User: How does this 93-residue minibinder sit on its target, a bacterial antibiotic biosynthesis monooxygenase?

Binder: MKKYKKFLVELEVYPADEYTNPSGKTAKYAIIVTFLSKNQLNGKEFNEIYDIAEKAVKDEGYEVVGFLGGPSIEKNPDGTFTIKLPVYARKLQ

Target: MFVIAGTIAVDPSKRAQAVEPAAEMMRETRKEPGNLDYAFSLDMGEPGTIRVFEQWESQEALDLHFASPHMARFRETLGELGITGMNMQRYEIESVGPLF

Folding the sequences together gives this model.
């Protein structure tokens, strides 16, 4: 089990255009076997920053995700919006549970 | 670096813990595939870098077995872009 989290930077003037494509990507990804969470959020304080949070059961699930048709469509949309930066990190997760 | 379409491409090969993908291929290496681009990626290019990575890795005697994560993209001071795509790979024999 691991988390992928980070940021995608787009031109702030184009952030509204990202909303529906990101929502579609989230809907399709959440149907994938082995996806535990998948979220895009607009950063409240940094215009043009999209925050990404993904949780996956296995590397096999992630590999299938990268090969999916909705991922290919989303990459095309991101390229049309213009990506000025993309910074993603992987976190190996020892345990997950309620805070209290 | 080698040229693939409009990108200059460089590979950095590291040993990695074993990973076996759903098709039964086992990787023992992680490869950082670095692309240098004069321009921001367009939509087709964003998909193309995955195909180019597979080709570049294969040209150096490896095979992509999986992807460790999505690419990193940084704009350099000179206006060019550096893209790094980390992959799991096996050595071809």
């Amino acid at each position: 089990m691991f988390v992928i989290a980070g940021t995608i930077a787009v031109d702030p003037s184009k952030r509204a255009q990202a909303v529906e494509p990101a929502a579609e990507m989230m809907r399709e990804t959440r149907k994938e076997p082995g996806n535990l969470d998948y979220a895009f959020s607009l950063d409240m304080g940094e215009p043009g920053t999209i925050r990404v949070f993904e949780q996956w059961e296995s590397q096999e699930a992630l590999d299938l995700h990268f090969a999916s048709p909705h991922m290919a469509r989303f990459r095309e949309t991101l390229g049309e919006l213009g990506i000025t930066g993309m910074n993603m990190q992987r976190y190996e997760i020892e345990s997950v549970g309620p805070l209290f | 670096m080698k040229k693939y379409k409009k990108f200059l491409v460089e590979l950095e090969v590291y040993p990695a813990d074993e990973y076996t993908n759903p098709s039964g291929k086992t990787a023992k290496y992680a490869i950082i595939v670095t692309f240098l681009s004069k321009n921001q990626l367009n939509g087709k290019e964003f998909n193309e870098i995955y195909d180019i990575a597979e080709k570049a890795v294969k040209d150096e005697g490896y095979e992509v077995v999986g992807f460790l994560g999505g690419p990193s993209i940084e704009k350099n001071p000179d206006g060019t872009f550096t893209i790094k795509l980390p992959v799991y790979a096996r050595k071809l024999q």

Model: The binder's first helix lies against the target's helical Ala72 and Arg75, while its sixth strand pairs with the target's strand at Met86. Binder Tyr19, Phe67 and Tyr88 meet another target helix, around Gln59 and Asp63. All structures and binding outcomes here are computed predictions, not measurements.

User: What does tyrosine in place of binder Phe67 do?

Model: Phe67, in strand five, touches target Phe66 and hydrogen-bonds through its backbone to Gln59 and Asp63. The variant is predicted to bind more tightly and becomes the parent sequence, the basis for further substitutions. Tyrosine keeps the same contacts, and small shifts elsewhere do not clearly explain the gain.

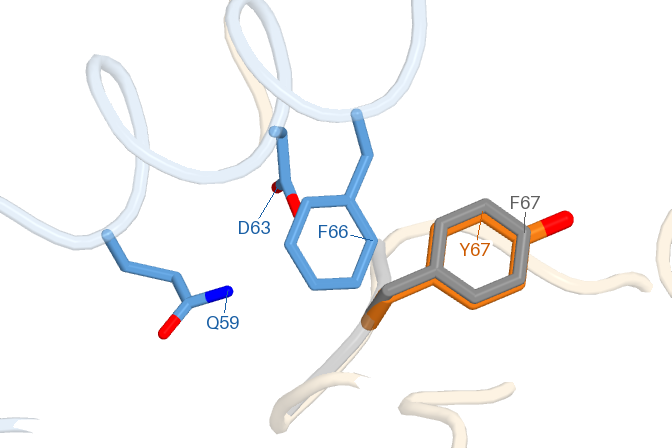
Tyrosine (orange) in place of Phe67 (gray), with target Gln59, Asp63 and Phe66 (blue). Dashes in these pictures mark polar contacts in a single prediction; some don't hold up in repeat predictions, and the text doesn't count them.

User: And arginine in place of Phe46?

Model: This helix residue rests against target Arg75, Leu78, Gly79, Ile83 and Met86. Predicted binding is weaker. Arginine retains only Arg75 and Leu78, and its charge may be repelled by Arg75.

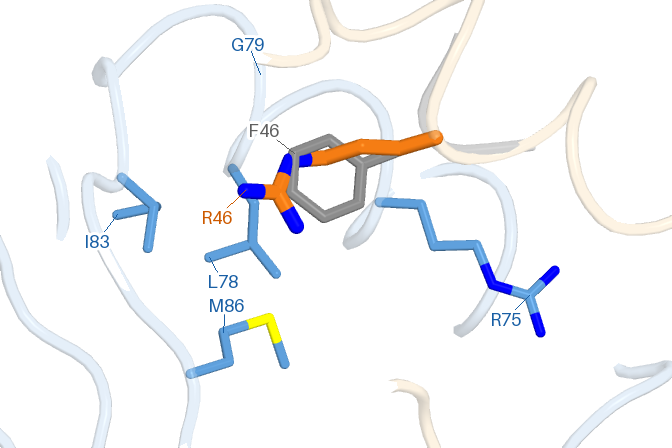
Arginine in place of Phe46, with target Arg75, Leu78, Ile83 and Met86.

User: Asparagine in place of Gln40?

Model: From its loop, Gln40 touches target Gly82. The variant is predicted to bind about as tightly, so the parent sequence stays. Asparagine hydrogen-bonds to the target's Ile83 backbone, perhaps offset by binder Phe81 leaving target Thr84.

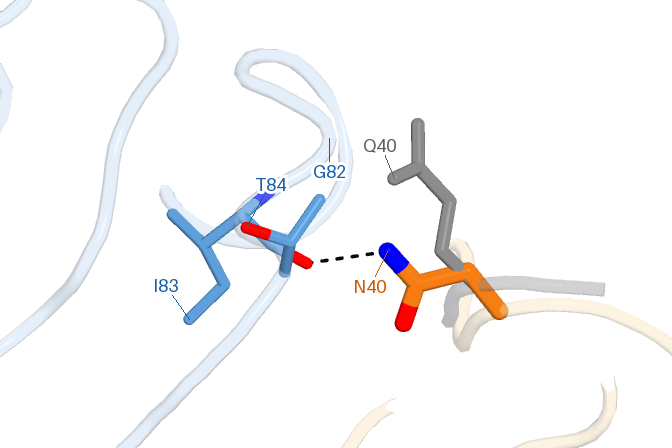
Asparagine in place of Gln40, with target Gly82, Ile83 and Thr84.

User: What about isoleucine in place of Phe81?

Model: Phe81, in strand seven, leans on target Thr84. This variant is predicted to bind much more weakly. Isoleucine makes no lasting target contact, suggesting that the ring's reach matters.

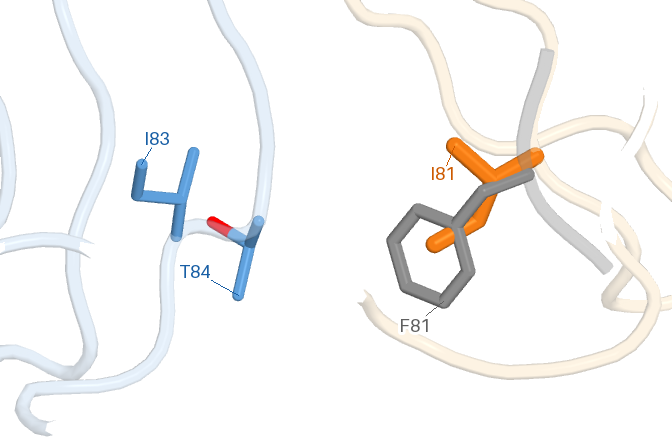
Isoleucine in place of Phe81, with target Ile83 and Thr84.

User: Leucine in place of Ile73?

Model: Ile73, in strand six, covers target Gly85 and Met86 and pairs backbones with Met86. Predicted binding hardly changes. Leucine keeps these contacts and adds target Thr84, though binder Phe46 and Phe81 lose some packing, possibly balancing the gain.

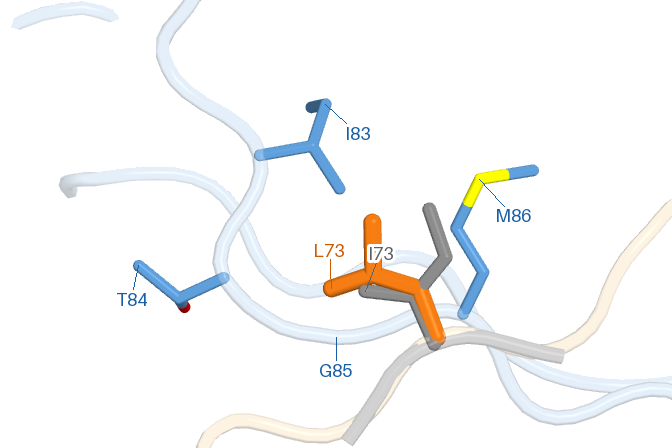
Leucine in place of Ile73, with target Thr84, Gly85 and Met86.

User: Methionine in place of Leu41?

Model: This loop residue only grazes target Gly79. Binding is expected to stay about the same. Methionine remains just as peripheral, which probably explains why.

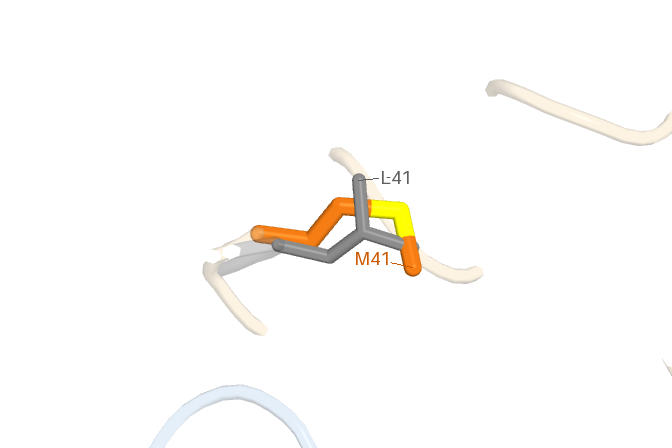
Methionine in place of Leu41, with no target residue near enough to show.

User: How about methionine in place of Asn47?

Model: From the helix, Asn47 nestles against target Ala72 and Arg75, hydrogen-bonding to Arg75 and the Ala72 backbone. Much weaker binding is predicted, and the binder cannot be placed reliably. Methionine's side chain cannot reproduce those bonds, a likely cause.

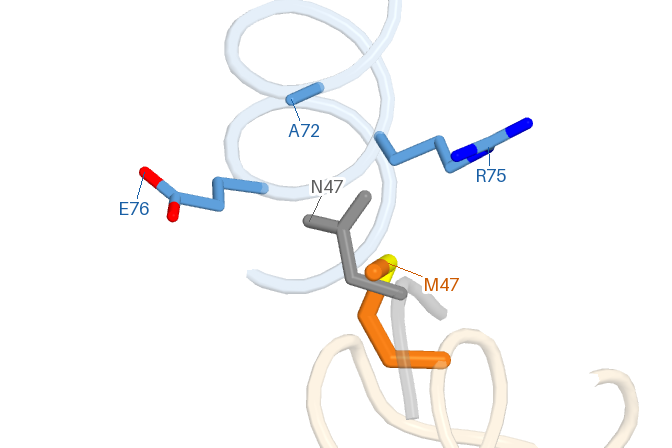
Methionine in place of Asn47, with target Ala72, Arg75 and Glu76.

User: And methionine in place of Phe46?

Model: Phe46 still touches target Arg75, Leu78, Gly79, Ile83 and Met86. The variant is predicted to bind more tightly, so Met46 joins Tyr67 in the parent sequence. Methionine touches only Arg75, but binder Tyr19 regains target Glu60 and binder Gln40 regains target Ile83. A flexible chain may let the wider interface settle.

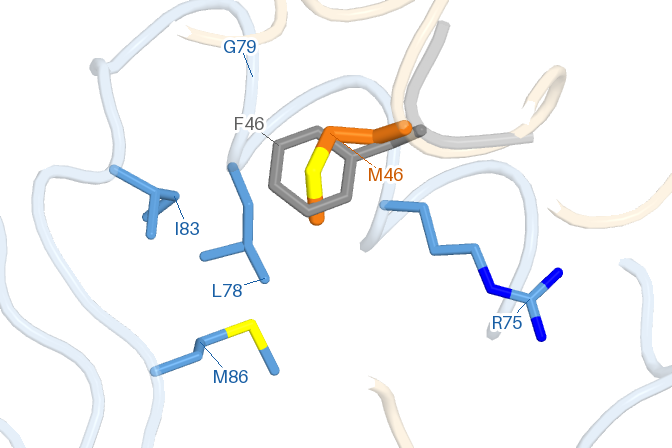
Methionine in place of Phe46, with target Arg75, Leu78, Ile83 and Met86.

User: Isoleucine in place of Leu68?

Model: This loop residue's backbone hydrogen-bonds to target Arg90. Predicted affinity is essentially unchanged. The bond persists, presumably because it does not involve the side chain.

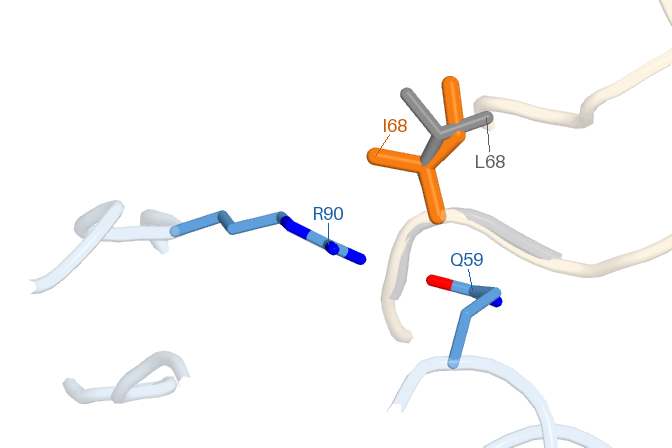
Isoleucine in place of Leu68, with target Gln59 and Arg90.

User: Methionine in place of Leu68, then?

Model: Again, the existing contact is the backbone bond to target Arg90. The variant is predicted to bind similarly. Methionine also preserves the bond, suggesting tolerance for different hydrophobic shapes.

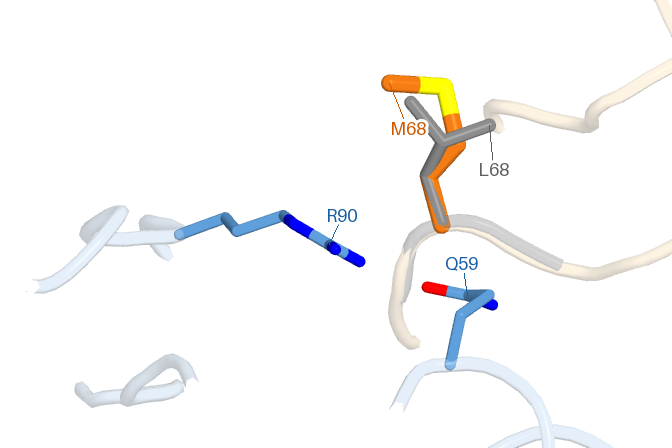
Methionine in place of Leu68, with target Gln59 and Arg90.

User: What does asparagine in place of Ile73 do?

Model: Ile73 lies over target Gly85 and Met86, where the strands pair. The variant is predicted to bind far more weakly, with no dependable bound arrangement. Since leucine is tolerated, the pairing probably needs hydrophobic cover.

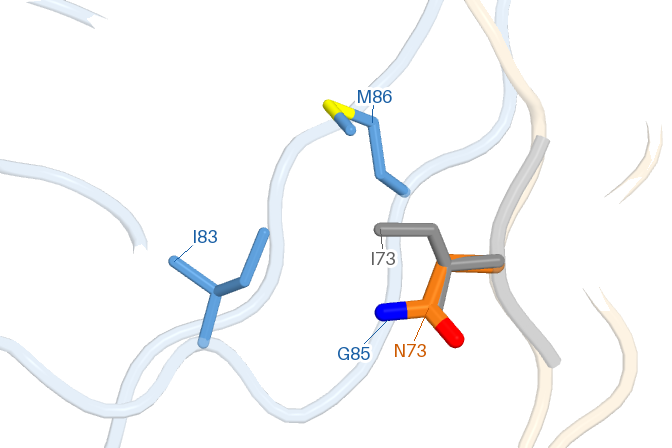
Asparagine in place of Ile73, with target Ile83, Gly85 and Met86.

User: Glutamine in place of Tyr50?

Model: In the parent sequence, this helix residue meets target Phe66 and Arg75. Predicted binding weakens. Glutamine hydrogen-bonds to Arg75, apparently too little to repay the lost aromatic packing.

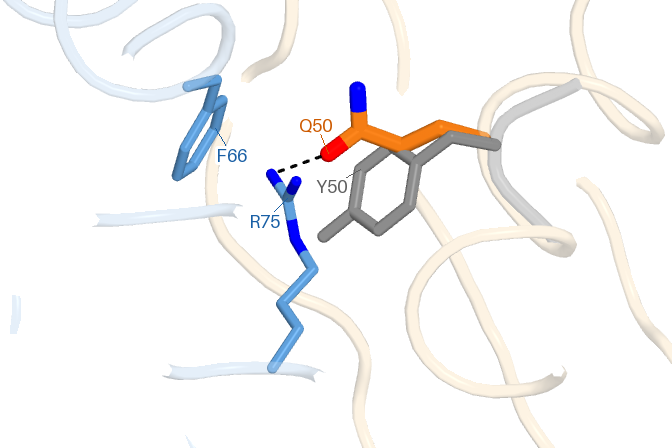
Glutamine in place of Tyr50, with target Phe66 and Arg75.

User: Tryptophan in place of Pro71?

Model: Pro71 sits in a loop against target Met86. The variant is predicted to bind more weakly. Tryptophan keeps that contact and adds a backbone bond with target Met88, so contacts do not explain the loss. Proline's rigidity may matter.

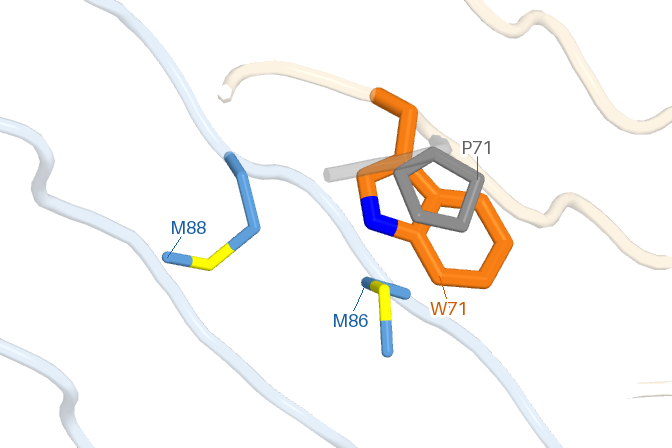
Tryptophan in place of Pro71, with target Met86 and Met88.

User: What about methionine in place of Gly43?

Model: This helix glycine brushes target Arg75, Glu76, Gly79 and Glu80. The prediction is much weaker binding, without a trustworthy placement. There is probably no room for a long side chain between the helices.

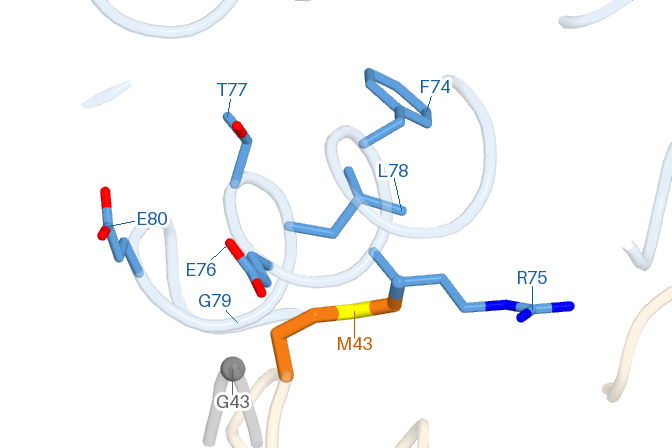
Methionine in place of Gly43, with target Arg75, Glu76, Gly79 and Glu80.

User: Asparagine in place of Ser72?

Model: Ser72, in strand six, scarcely reaches target Met86. This variant is predicted to bind much more tightly, and Asn72 enters the parent sequence. It rests on target Asn87 and hydrogen-bonds to the Met88 backbone, plausibly securing more of the strand edge.

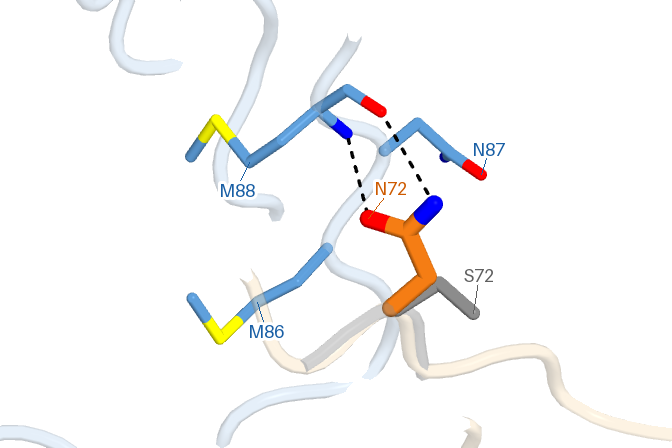
Asparagine in place of Ser72, with target Met86, Asn87 and Met88.

User: Glutamate in place of Leu41?

Model: Leu41 has only its glancing contact with target Gly79. Weaker binding is predicted. Glutamate skims target Gly79 and Ile83, while binder Gln40 loses its packing against Ile83. Unlike methionine, a charged residue may unsettle this loop.

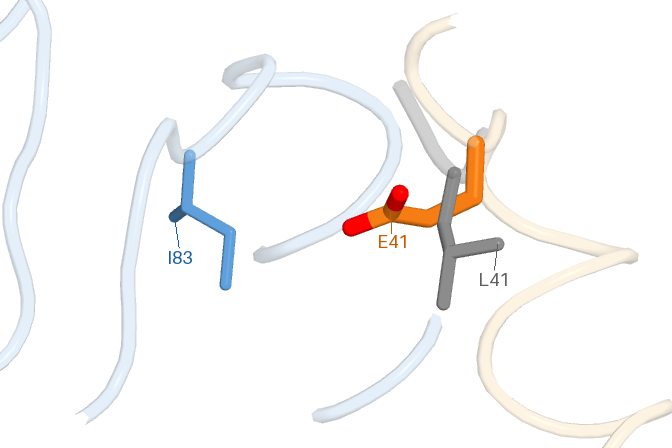
Glutamate in place of Leu41, with target Ile83.

User: And glutamine in place of Asn72?

Model: Asn72 touches target Asn87 and bonds to the Met88 backbone. The variant is predicted to bind more weakly. Glutamine keeps both interactions and adds packing against Met88, so the cause is unclear, though its extra flexibility could carry a cost.

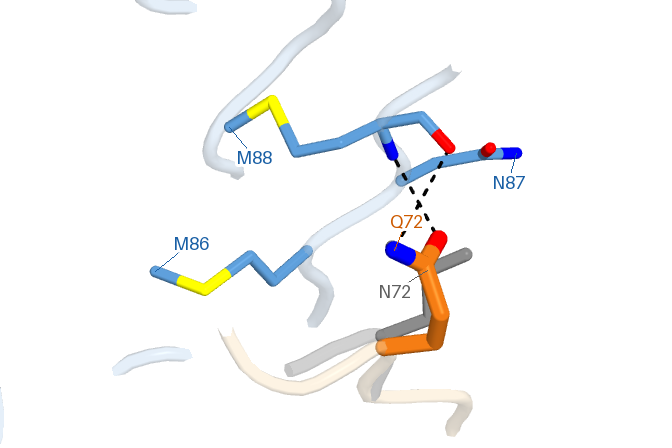
Glutamine in place of Asn72, with target Met86, Asn87 and Met88.

User: Asparagine in place of Gly66?

Model: Gly66, in strand five, lightly contacts target Asp63. Predicted binding is far weaker. Asparagine presses against Asp63 and bonds to it, but binder Tyr67 and Leu68 lose their backbone bonds to target Asp63 and Arg90, and binder Tyr19 leaves target Glu60. The added bulk seems to pry this region apart.

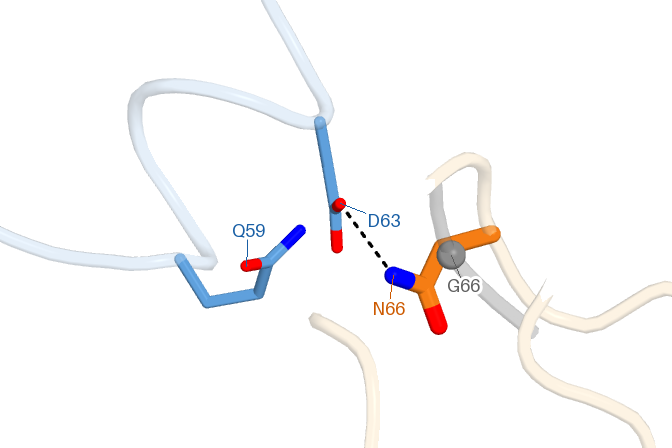
Asparagine in place of Gly66, with target Gln59 and Asp63.

User: Glutamine in place of Lys75?

Model: Lys75, in strand six, just grazes target Thr84. The variant is predicted to bind about equally well. Glutamine stays on the fringe too, so the charge probably contributes little.

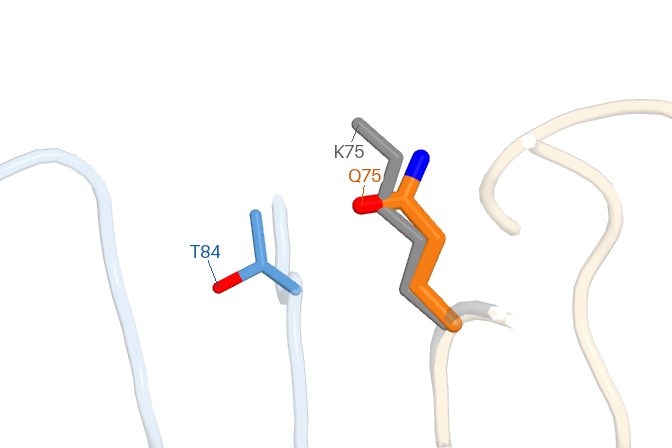
Glutamine in place of binder Lys75, with target Thr84.

User: Which design comes out best?

Model: The one carrying Met46, Tyr67 and Asn72. It is predicted to bind much more tightly than the starting design, with a confidently modelled interface.

Its sequence: MKKYKKFLVELEVYPADEYTNPSGKTAKYAIIVTFLSKNQLNGKEMNEIYDIAEKAVKDEGYEVVGYLGGPNIEKNPDGTFTIKLPVYARKLQ

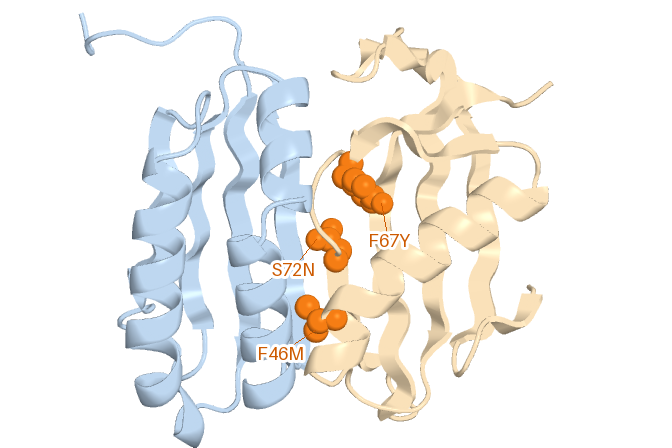
The final complex, with the target pale blue, the binder pale orange and the substituted side chains as orange spheres.

User: What does this target want from a binder?

Model: Along the target strand from Thr84 to Met88, the predictions favor backbone pairing supported by nonpolar side chains: binder Pro71, isoleucine or leucine at 73, and the ring of Phe81. At binder position 72, asparagine suits the strand edge better than serine or glutamine.

Around target Arg75, they favor flexible, uncharged Met46, hydrogen-bonding Asn47 and aromatic Tyr50 on the binder's helix. Near target Asp63 and Arg90, they favor binder Tyr67 and intact backbone bonds from positions 67 and 68.

The predictions argue against bulk at binder Gly43 and Gly66, arginine at 46, glutamate at 41 and a polar side chain at 73. Extra contacts alone are a poor guide, since Trp71 and Gln72 add them and weaken predicted binding, while Met46 sheds some and tightens it.